# Side-chain swaps in a nanobody against a bacterial PAS domain

The target is a bacterial PAS fold-4 domain-containing protein. The site spans its glutamate-rich first helix, a second helix, and neighboring strands and loops that mix hydrophobic and polar side chains.

Target sequence: MIDEKVIEAFHIMWDSFPAPVRLIHKNKTVLAVNETAQSMGMKTEVPCFAIGTPEAHKGCMANEAITSNKAQVQHVGSEKIKYWLPVKDYPDVYVHYTITIDSAK

Starting nanobody (VHH) sequence: EVQLVESGGGVVQPGRSLRLSCAASGFTIRYNDLSWVRQAPGKGLEWIGDIASLGGTNYNPSLKSLVTISRDDSTNTLYLQMNSLRAEDTAIYYCAKKVFRGGRWRTLWGKGTLVTVSS

Predicted complex (target, then binder):
Amino acid sequence: MIDEKVIEAFHIMWDSFPAPVRLIHKNKTVLAVNETAQSMGMKTEVPCFAIGTPEAHKGCMANEAITSNKAQVQHVGSEKIKYWLPVKDYPDVYVHYTITIDSAK
Amino acid sequence: EVQLVESGGGVVQPGRSLRLSCAASGFTIRYNDLSWVRQAPGKGLEWIGDIASLGGTNYNPSLKSLVTISRDDSTNTLYLQMNSLRAEDTAIYYCAKKVFRGGRWRTLWGKGTLVTVSS
């Protein structure tokens, strides 16, 4: 059973973050979403791979984050940075979010 | 340990109002979706409604004018207000929460509280 404390800690730390953030189990089930994600209509119970297109999932680094226990960061074009963050002491879960930035070239 | 404990049931006369409570422990209700469900004698489970973590409520359309779900985050307590009670509202009332166990979502039920609507 996933410890309810990790879900509570996720909300404490991420609910005010201004982009959608998800807490995801290593089997790809979404366990929690922050307030920003909820206000955008994101749901738990949906597998993370059900979101977006197959092309959007080609570069998924969730397994690398879990197995290495190190944050994984991926630049997608010039406007997006994807993050997969392991959770200390909870090896079965990770945090995932994407930052969209303006191109200022 | 995650627990849900319903209270406030009892015998009430038709036409009266009643508020049920669901005391939650082992988790923070503010961050969780919670539901009320009832089971009348000899019947299946009937969904009453739910409250989402942001506070939005959804109700069974057949009960919407008679019930209100609310919560008090400071006491970690969920409420069900029932108005204009009828004999067919006699049931065991449960609150419910989803938990993630064995790689899947499962429903955790409270123990229930009996409401008997009788003159």
């Amino acid at each position: 059973m996933i410890d309810e404390k990790v879900i509570e800690a996720f909300h404490i730390m991420w609910d005010s973050f201004p982009a959608p953030v998800r807490l995801i189990h290593k089997n790809k089930t979404v366990l929690a979403v922050n307030e920003t994600a909820q206000s955008m209509g994101m749901k738990t119970e949906v597998p993370c791979f059900a979101i977006g297109t197959p092309e959007a999932h080609k570069g998924c680094m969730a397994n690398e984050a879990i197995t290495s226990n190190k944050a994984q960061v991926q630049h997608v074009g010039s406007e997006k940075i994807k993050y997969w963050l392991p959770v200390k002491d909870y090896p079965d879960v990770y945090v995932h979010y994407t930052i969209t930035i303006d191109s200022a070239k | 340990e995650v627990q849900l404990v319903e209270s406030g049931g009892g015998v009430v006369q038709p036409g009266r109002s009643l508020r049920l409570s669901c005391a939650a422990s082992g988790f923070t209700i503010r961050y969780n979706d919670l539901s009320w469900v009832r089971q009348a004698p000899g019947k299946g489970l009937e969904w009453i409604g739910d409250i989402a973590s942001l506070g939005g409520t959804n109700y069974n359309p057949s009960l919407k004018s008679l019930v209100t779900i609310s919560r008090d985050d400071s006491t970690n307590t969920l409420y069900l207000q029932m108005n204009s009670l009828r004999a067919e509202d006699t049931a065991i009332y449960y609150c419910a929460k989803k938990v993630f166990r064995g790689g899947r979502w499962r429903t955790l039920w409270g123990k229930g509280t009996l409401v008997t609507v009788s003159s």

None of these binders was made or assayed; all structures and binding effects are predictions. Residues are numbered sequentially along each chain, not by an antibody scheme. Each step applies one or two swaps to the reference, meaning the best design so far, and is judged against it.

## CDR2 and CDR3 contacts

Step 1 makes p.Leu54Ser in CDR2, and computed binding stays about level. The leucine rests against Glu35 and Gln38 in the target's second helix, whereas serine only grazes Gln38. Elsewhere, binder Tyr31 picks up contact with target Ile12, which may offset the loss. The starting design remains the reference.

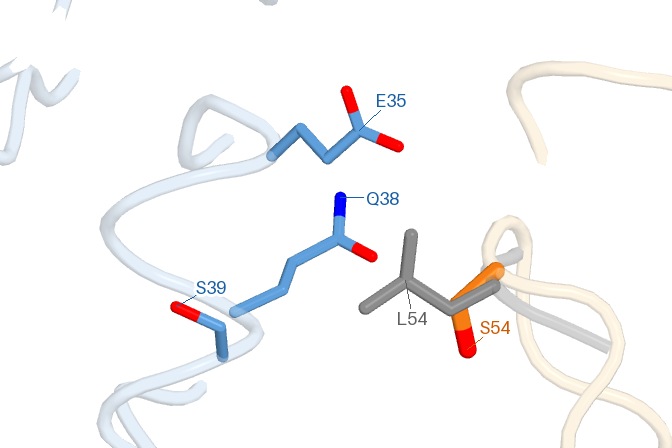
The p.Leu54Ser swap, with the old side chain in gray, the new one in orange, and target Glu35, Gln38 and Ser39 in blue. In every panel, a dashed line is a polar contact in that particular model; the text counts only contacts that most of the models share.

Step 2 pairs p.Lys98Thr with p.Trp105Tyr in CDR3, giving a poorer predicted binder. In the reference, the lysine forms a salt bridge with target Glu45, and the tryptophan lies against target Leu31 and Glu45. The variant cannot be placed reliably on the target. Either the missing charge or the smaller ring could be responsible, and neither swap is kept.

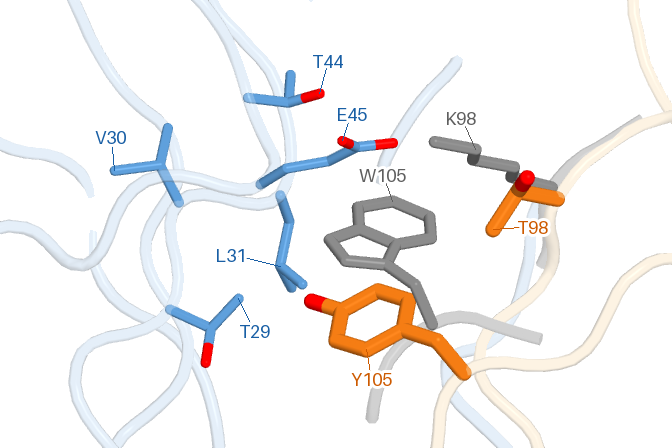
The p.Lys98Thr and p.Trp105Tyr swaps, laid onto the reference pose near target Thr29, Leu31 and Glu45.

With p.Phe100Ser in step 3, predicted affinity decreases. This CDR3 phenylalanine sits among target Ile2, His25, Thr29 and Leu31, and its backbone hydrogen-bonds to that of Ile2. The variant's binding geometry is uncertain, but a small, polar serine probably leaves this largely nonpolar patch uncovered. Phenylalanine stays.

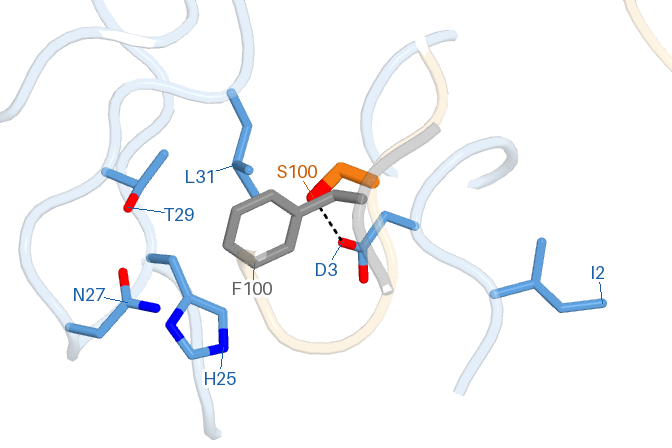
The p.Phe100Ser swap among target Ile2, His25, Thr29 and Leu31.

Step 4 tries p.Val99Tyr next door, and the variant underperforms in silico. The valine only brushes target Glu4, and tyrosine yields no dependable complex, so contacts do not explain the result. The larger ring may crowd CDR3 or alter its shape. The reference is unchanged.

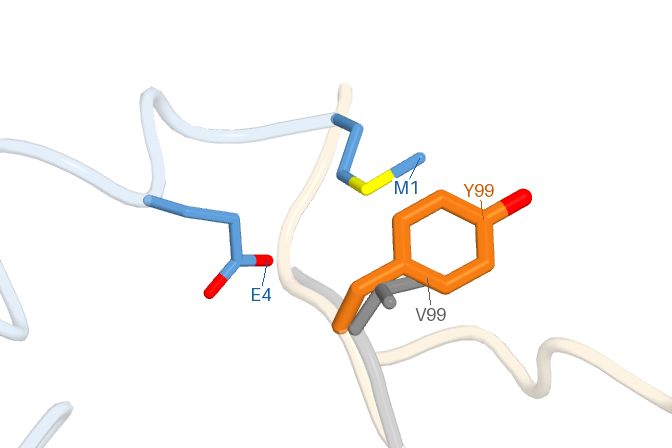
The p.Val99Tyr swap beside target Met1 and Glu4.

## Along the target's first helix

In step 5, p.Tyr31Asp in CDR1 makes the nanobody less likely to bind, by the model. The tyrosine leans on target Glu8 and His11, while the aspartate variant has no trustworthy placement. Removing the ring and bringing a negative charge toward an acidic helix are both plausible costs, and the swap is dropped.

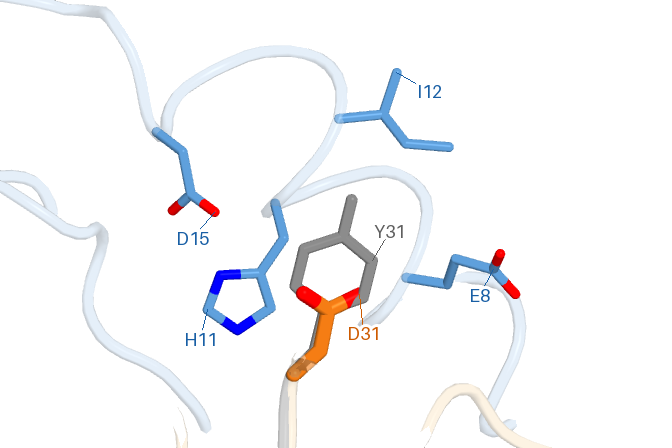
The p.Tyr31Asp swap, laid onto the reference pose near target Glu8, His11, Ile12 and Asp15.

Step 6 introduces p.Lys97Tyr in CDR3, and computed binding goes down. The lysine forms a salt bridge with target Glu4, which a neutral tyrosine cannot reproduce. That is the likely cause, although the variant's complex is too uncertain to inspect. Lysine is retained.

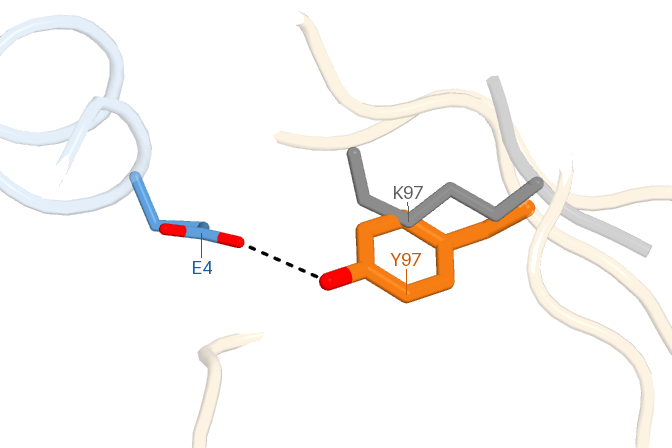
The p.Lys97Tyr swap beside target Glu4.

Step 7 makes p.Asn32His in CDR1, and predicted affinity increases. The asparagine hardly reaches target Glu4, but histidine settles against Glu4, Ile7 and Glu8 and hydrogen-bonds to Glu8. Nearby, binder Thr28 adds a backbone hydrogen bond to target Glu8, and binder Tyr31 reaches target Ile12. The ring appears to fill space along the helix and seat CDR1 more closely. This variant becomes the reference.

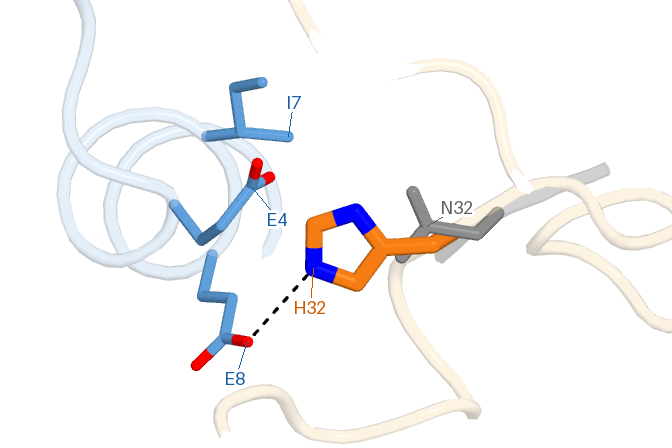
The p.Asn32His swap against target Glu4, Ile7 and Glu8.

Step 8 combines p.His32Lys and p.Phe100Tyr, producing a far poorer predicted binder with no reliable placement. One swap trades the ring lying on target Glu4, Ile7 and Glu8 for a flexible, charged chain. The other adds a hydroxyl to the ring that covers target Ile2 and Leu31. Their effects cannot be separated, and both are discarded.

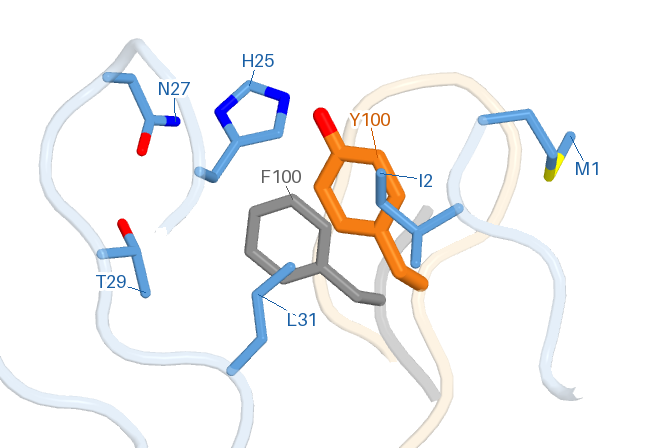
The p.Phe100Tyr swap, laid onto the reference pose among target Ile2, His25, Thr29 and Leu31.

After p.Tyr31Ala in step 9, computed binding goes down sharply. The tyrosine now spans target Glu8, His11 and Ile12, and without it the model finds no convincing complex. Alanine adds no charge, so loss of the large side chain seems enough to hurt, and may also contribute in step 5. Tyrosine stays.

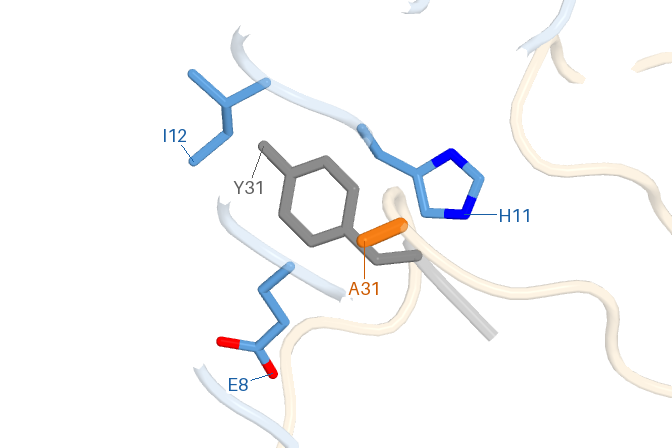
The p.Tyr31Ala swap facing target Glu8, His11 and Ile12.

Step 10, p.Thr28Gly in CDR1, underperforms in silico. The threonine hydrogen-bonds to target Glu8 through both backbone and side chain, whereas glycine keeps only the backbone bond. The missing hydroxyl, perhaps along with a floppier loop, would account for the decline. The swap is not carried forward.

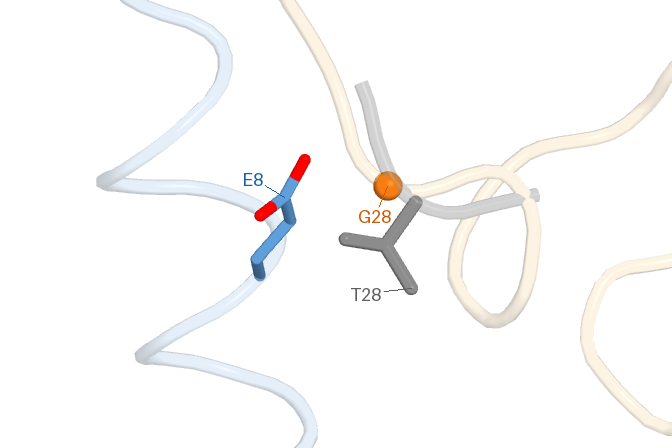
The p.Thr28Gly swap beside target Glu8.

## CDR1 and CDR2 across the two helices

Step 11 brings p.Ser53Arg into CDR2, and the result is a better predicted binder. The serine hydrogen-bonds only to target Gln38. Arginine keeps that bond and reaches further across the target, lying against His11, forming a salt bridge with Asp15 and hydrogen-bonding to the backbone of Val33.

Its length and charge seem to outweigh two packing contacts lost elsewhere: binder Val2 with target Glu4, and binder His32 with target Glu8. The reference now carries both His32 and Arg53.

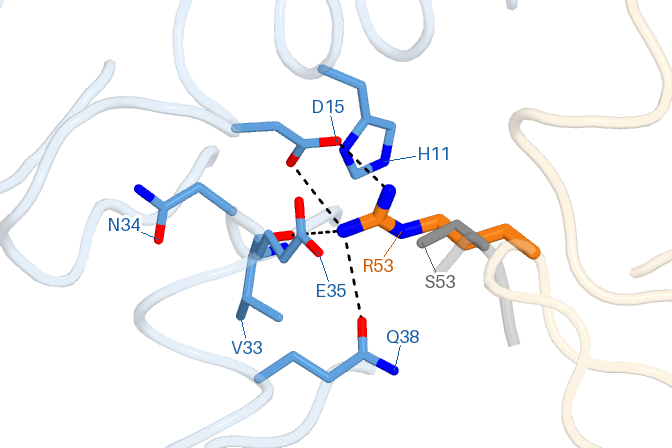
The p.Ser53Arg swap among target His11, Asp15, Val33 and Gln38.

In step 12, p.Thr28Ser and p.Leu54Gly arrive together, and predicted affinity decreases greatly. Despite its hydroxyl, serine retains only the backbone bond to target Glu8. Glycine gives up the leucine's contact with target Glu35, and binder His32 also loses its hydrogen bond to target Glu8. Step 1 suggests the leucine is dispensable, but glycine could loosen CDR2 in a way serine does not, so neither swap can be singled out. Both are dropped.

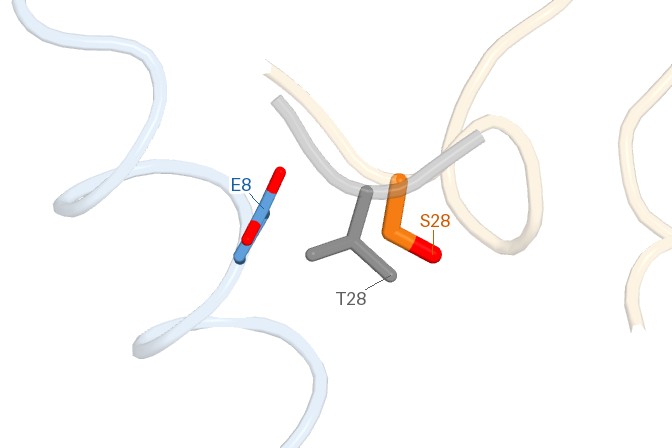
The p.Thr28Ser swap beside target Glu8.

Step 13 tests p.Tyr31Gln, which is less likely to bind, by the model. Glutamine still touches target Glu8 but misses His11 and Ile12, although binder Val2 and His32 regain the contacts lost in step 11. Aspartate, alanine and glutamine all fall short here, suggesting that this stretch of helix suits a broad aromatic face. The reference keeps its tyrosine.

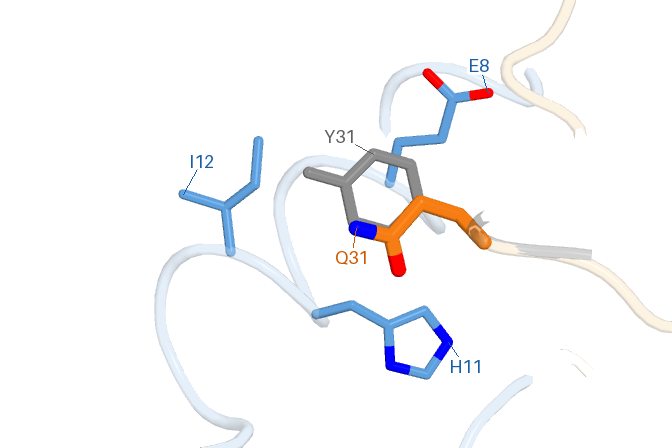
The p.Tyr31Gln swap facing target Glu8, His11 and Ile12.

## Around target Glu4, Ile7 and Glu8

Step 14 joins p.Thr28His with p.His32Phe, and the pair outperforms the reference in silico. Binder His28 preserves both hydrogen bonds to target Glu8 and also presses against it. Binder Phe32 cannot make the previous histidine's hydrogen bond, but it covers target Glu8 as well as Glu4 and Ile7.

CDR3 contacts shift too. Binder Arg101 leaves target Met1 for a salt bridge with Glu4, binder Lys97 adds packing against that glutamate, and binder Phe100 loses its backbone bond to target Ile2. Fuller coverage of the helix may explain the gain, but the credit belongs to the pair. Both swaps enter the reference.

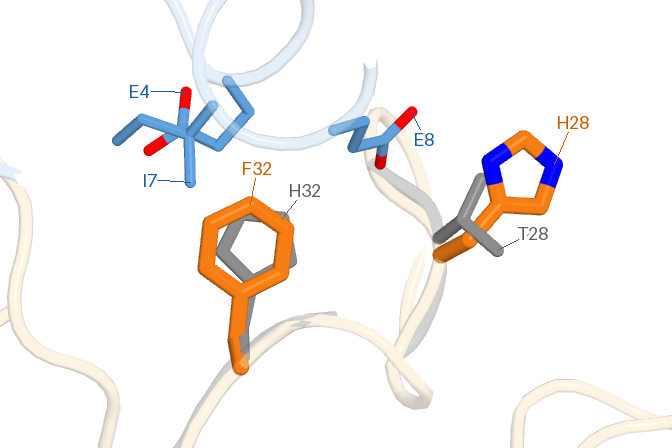
The p.Thr28His and p.His32Phe swaps along target Glu4, Ile7 and Glu8.

With p.Phe32Tyr and p.Arg53Tyr in step 15, computed binding goes down steeply. Binder Tyr32 keeps the ring contacts and adds hydrogen bonds to target Glu8 and the Glu4 backbone. Binder Tyr53 touches target His11, Glu35 and Gln38 and bonds to the backbone from Val33 to Glu35, but the arginine's salt bridge to Asp15 and its bonds to His11 and Gln38 disappear. Binder Tyr31 also loses target Ile12. New hydrogen bonds need not repay such losses, though either swap could be at fault. Neither is kept.

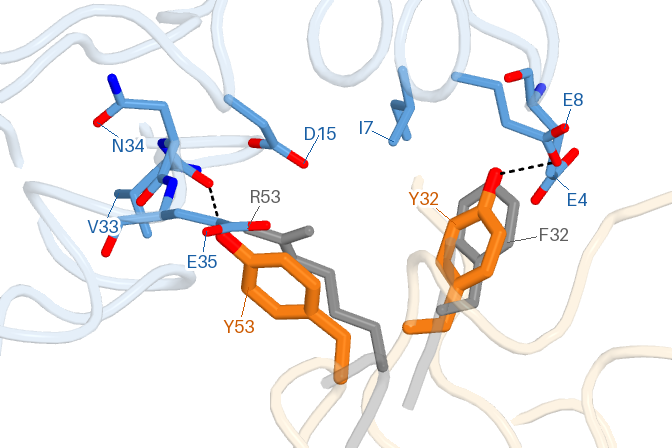
The p.Phe32Tyr and p.Arg53Tyr swaps with target Glu4, Glu8, Asp15, Val33 and Glu35.

Step 16 makes p.Phe32Arg alone, giving a poorer predicted binder. Arginine forms a salt bridge with target Glu4 and touches Ile7, but no longer covers Glu8. Binder Arg101 loses its own bridge to that Glu4 and returns to target Met1. The design appears to exchange one salt bridge for another while sacrificing ring packing, and phenylalanine stays.

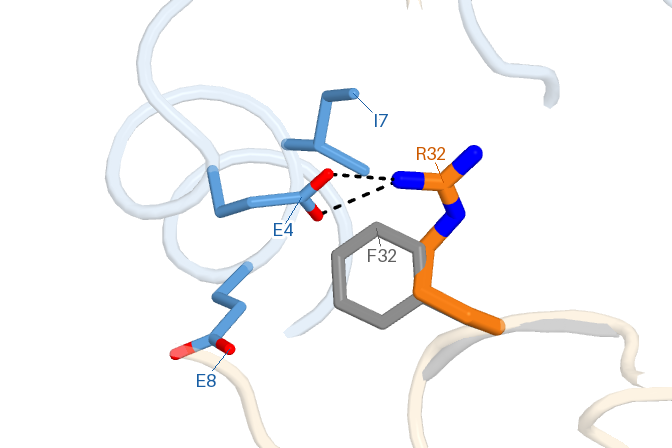
The p.Phe32Arg swap against target Glu4, Ile7 and Glu8.

Step 17 couples p.Phe32Tyr with p.Arg101Ala, and predicted affinity decreases. Tyrosine retains the ring contacts and adds hydrogen bonds to target Glu4 and Glu8. Alanine touches target Met1 but cannot replace the salt bridge to Glu4, and binder Arg53 loses its bond to target His11. As in step 15, tyrosine arrives together with the loss of an arginine, so its own effect is unknown. The reference stands.

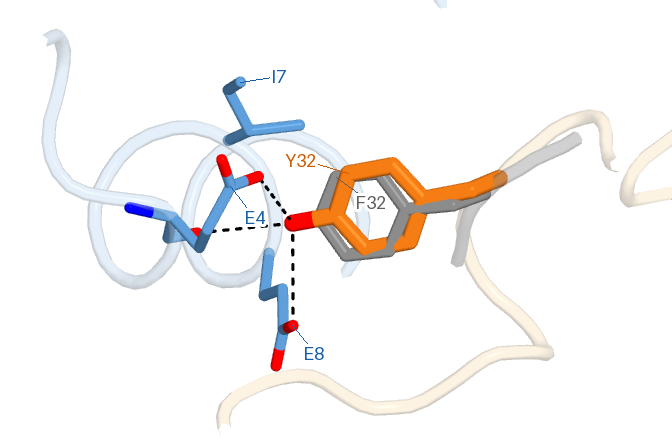
The p.Phe32Tyr swap against target Glu4, Ile7 and Glu8.

In step 18, p.Phe32Val and p.Trp105Arg leave the nanobody much less likely to bind, by the model. Two aromatic side chains go at once, one from target Glu4, Ile7 and Glu8 and the other from Leu31 and Glu45. Lost packing is a reasonable explanation, but no credible complex emerges to check it against. Both swaps are set aside.

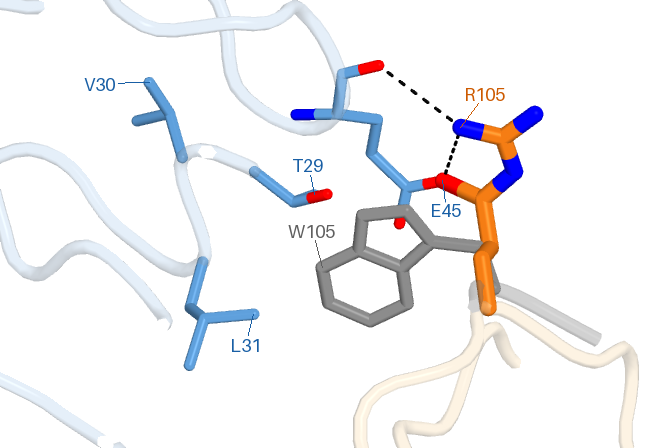
The p.Trp105Arg swap near target Thr29, Val30, Leu31 and Glu45.

## The whole interface

The best design in the series comes from step 14. It differs from the start by p.Thr28His, p.Asn32Phe and p.Ser53Arg, and is a far better predicted binder with a confidently modelled interface.

Final sequence: EVQLVESGGGVVQPGRSLRLSCAASGFHIRYFDLSWVRQAPGKGLEWIGDIARLGGTNYNPSLKSLVTISRDDSTNTLYLQMNSLRAEDTAIYYCAKKVFRGGRWRTLWGKGTLVTVSS

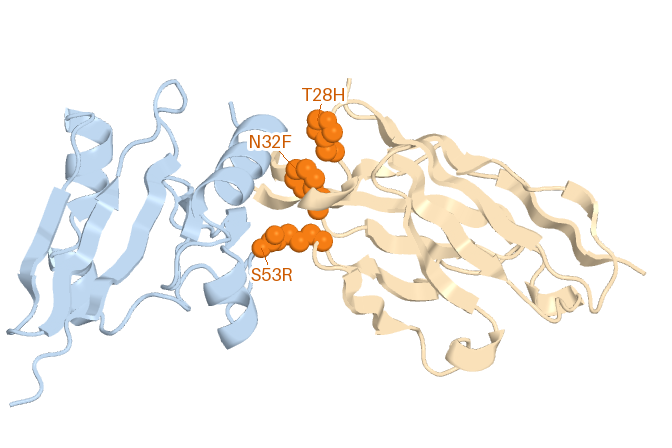
The final complex, with the target in pale blue, the binder in pale orange, and the changed side chains His28, Phe32 and Arg53 as orange spheres.

Along the target's first helix, the predictions favor rings in CDR1: Tyr31, and histidine or phenylalanine at position 32, with phenylalanine doing best alongside His28. Binder position 28 seems to need a side chain that hydrogen-bonds to target Glu8. In CDR3, the favored design keeps Phe100 and Trp105 over the patch around target Leu31.

The predictions also favor positive charges that reach particular acids: binder Arg53 to target Asp15, binder Lys97 and Arg101 to target Glu4, and binder Lys98 to target Glu45. Support for the binder's Lys98, Arg101 and Trp105 is less direct, since they change only in paired swaps, while its position 54 tolerates serine.

By the model, the things to avoid are shrinking the aromatic side chains, removing those salt bridges, and giving the binder glycine at position 28, tyrosine at 99 or arginine at 32. Even on this acidic surface, extra positive charge or extra hydrogen bonds do not guarantee better predicted binding.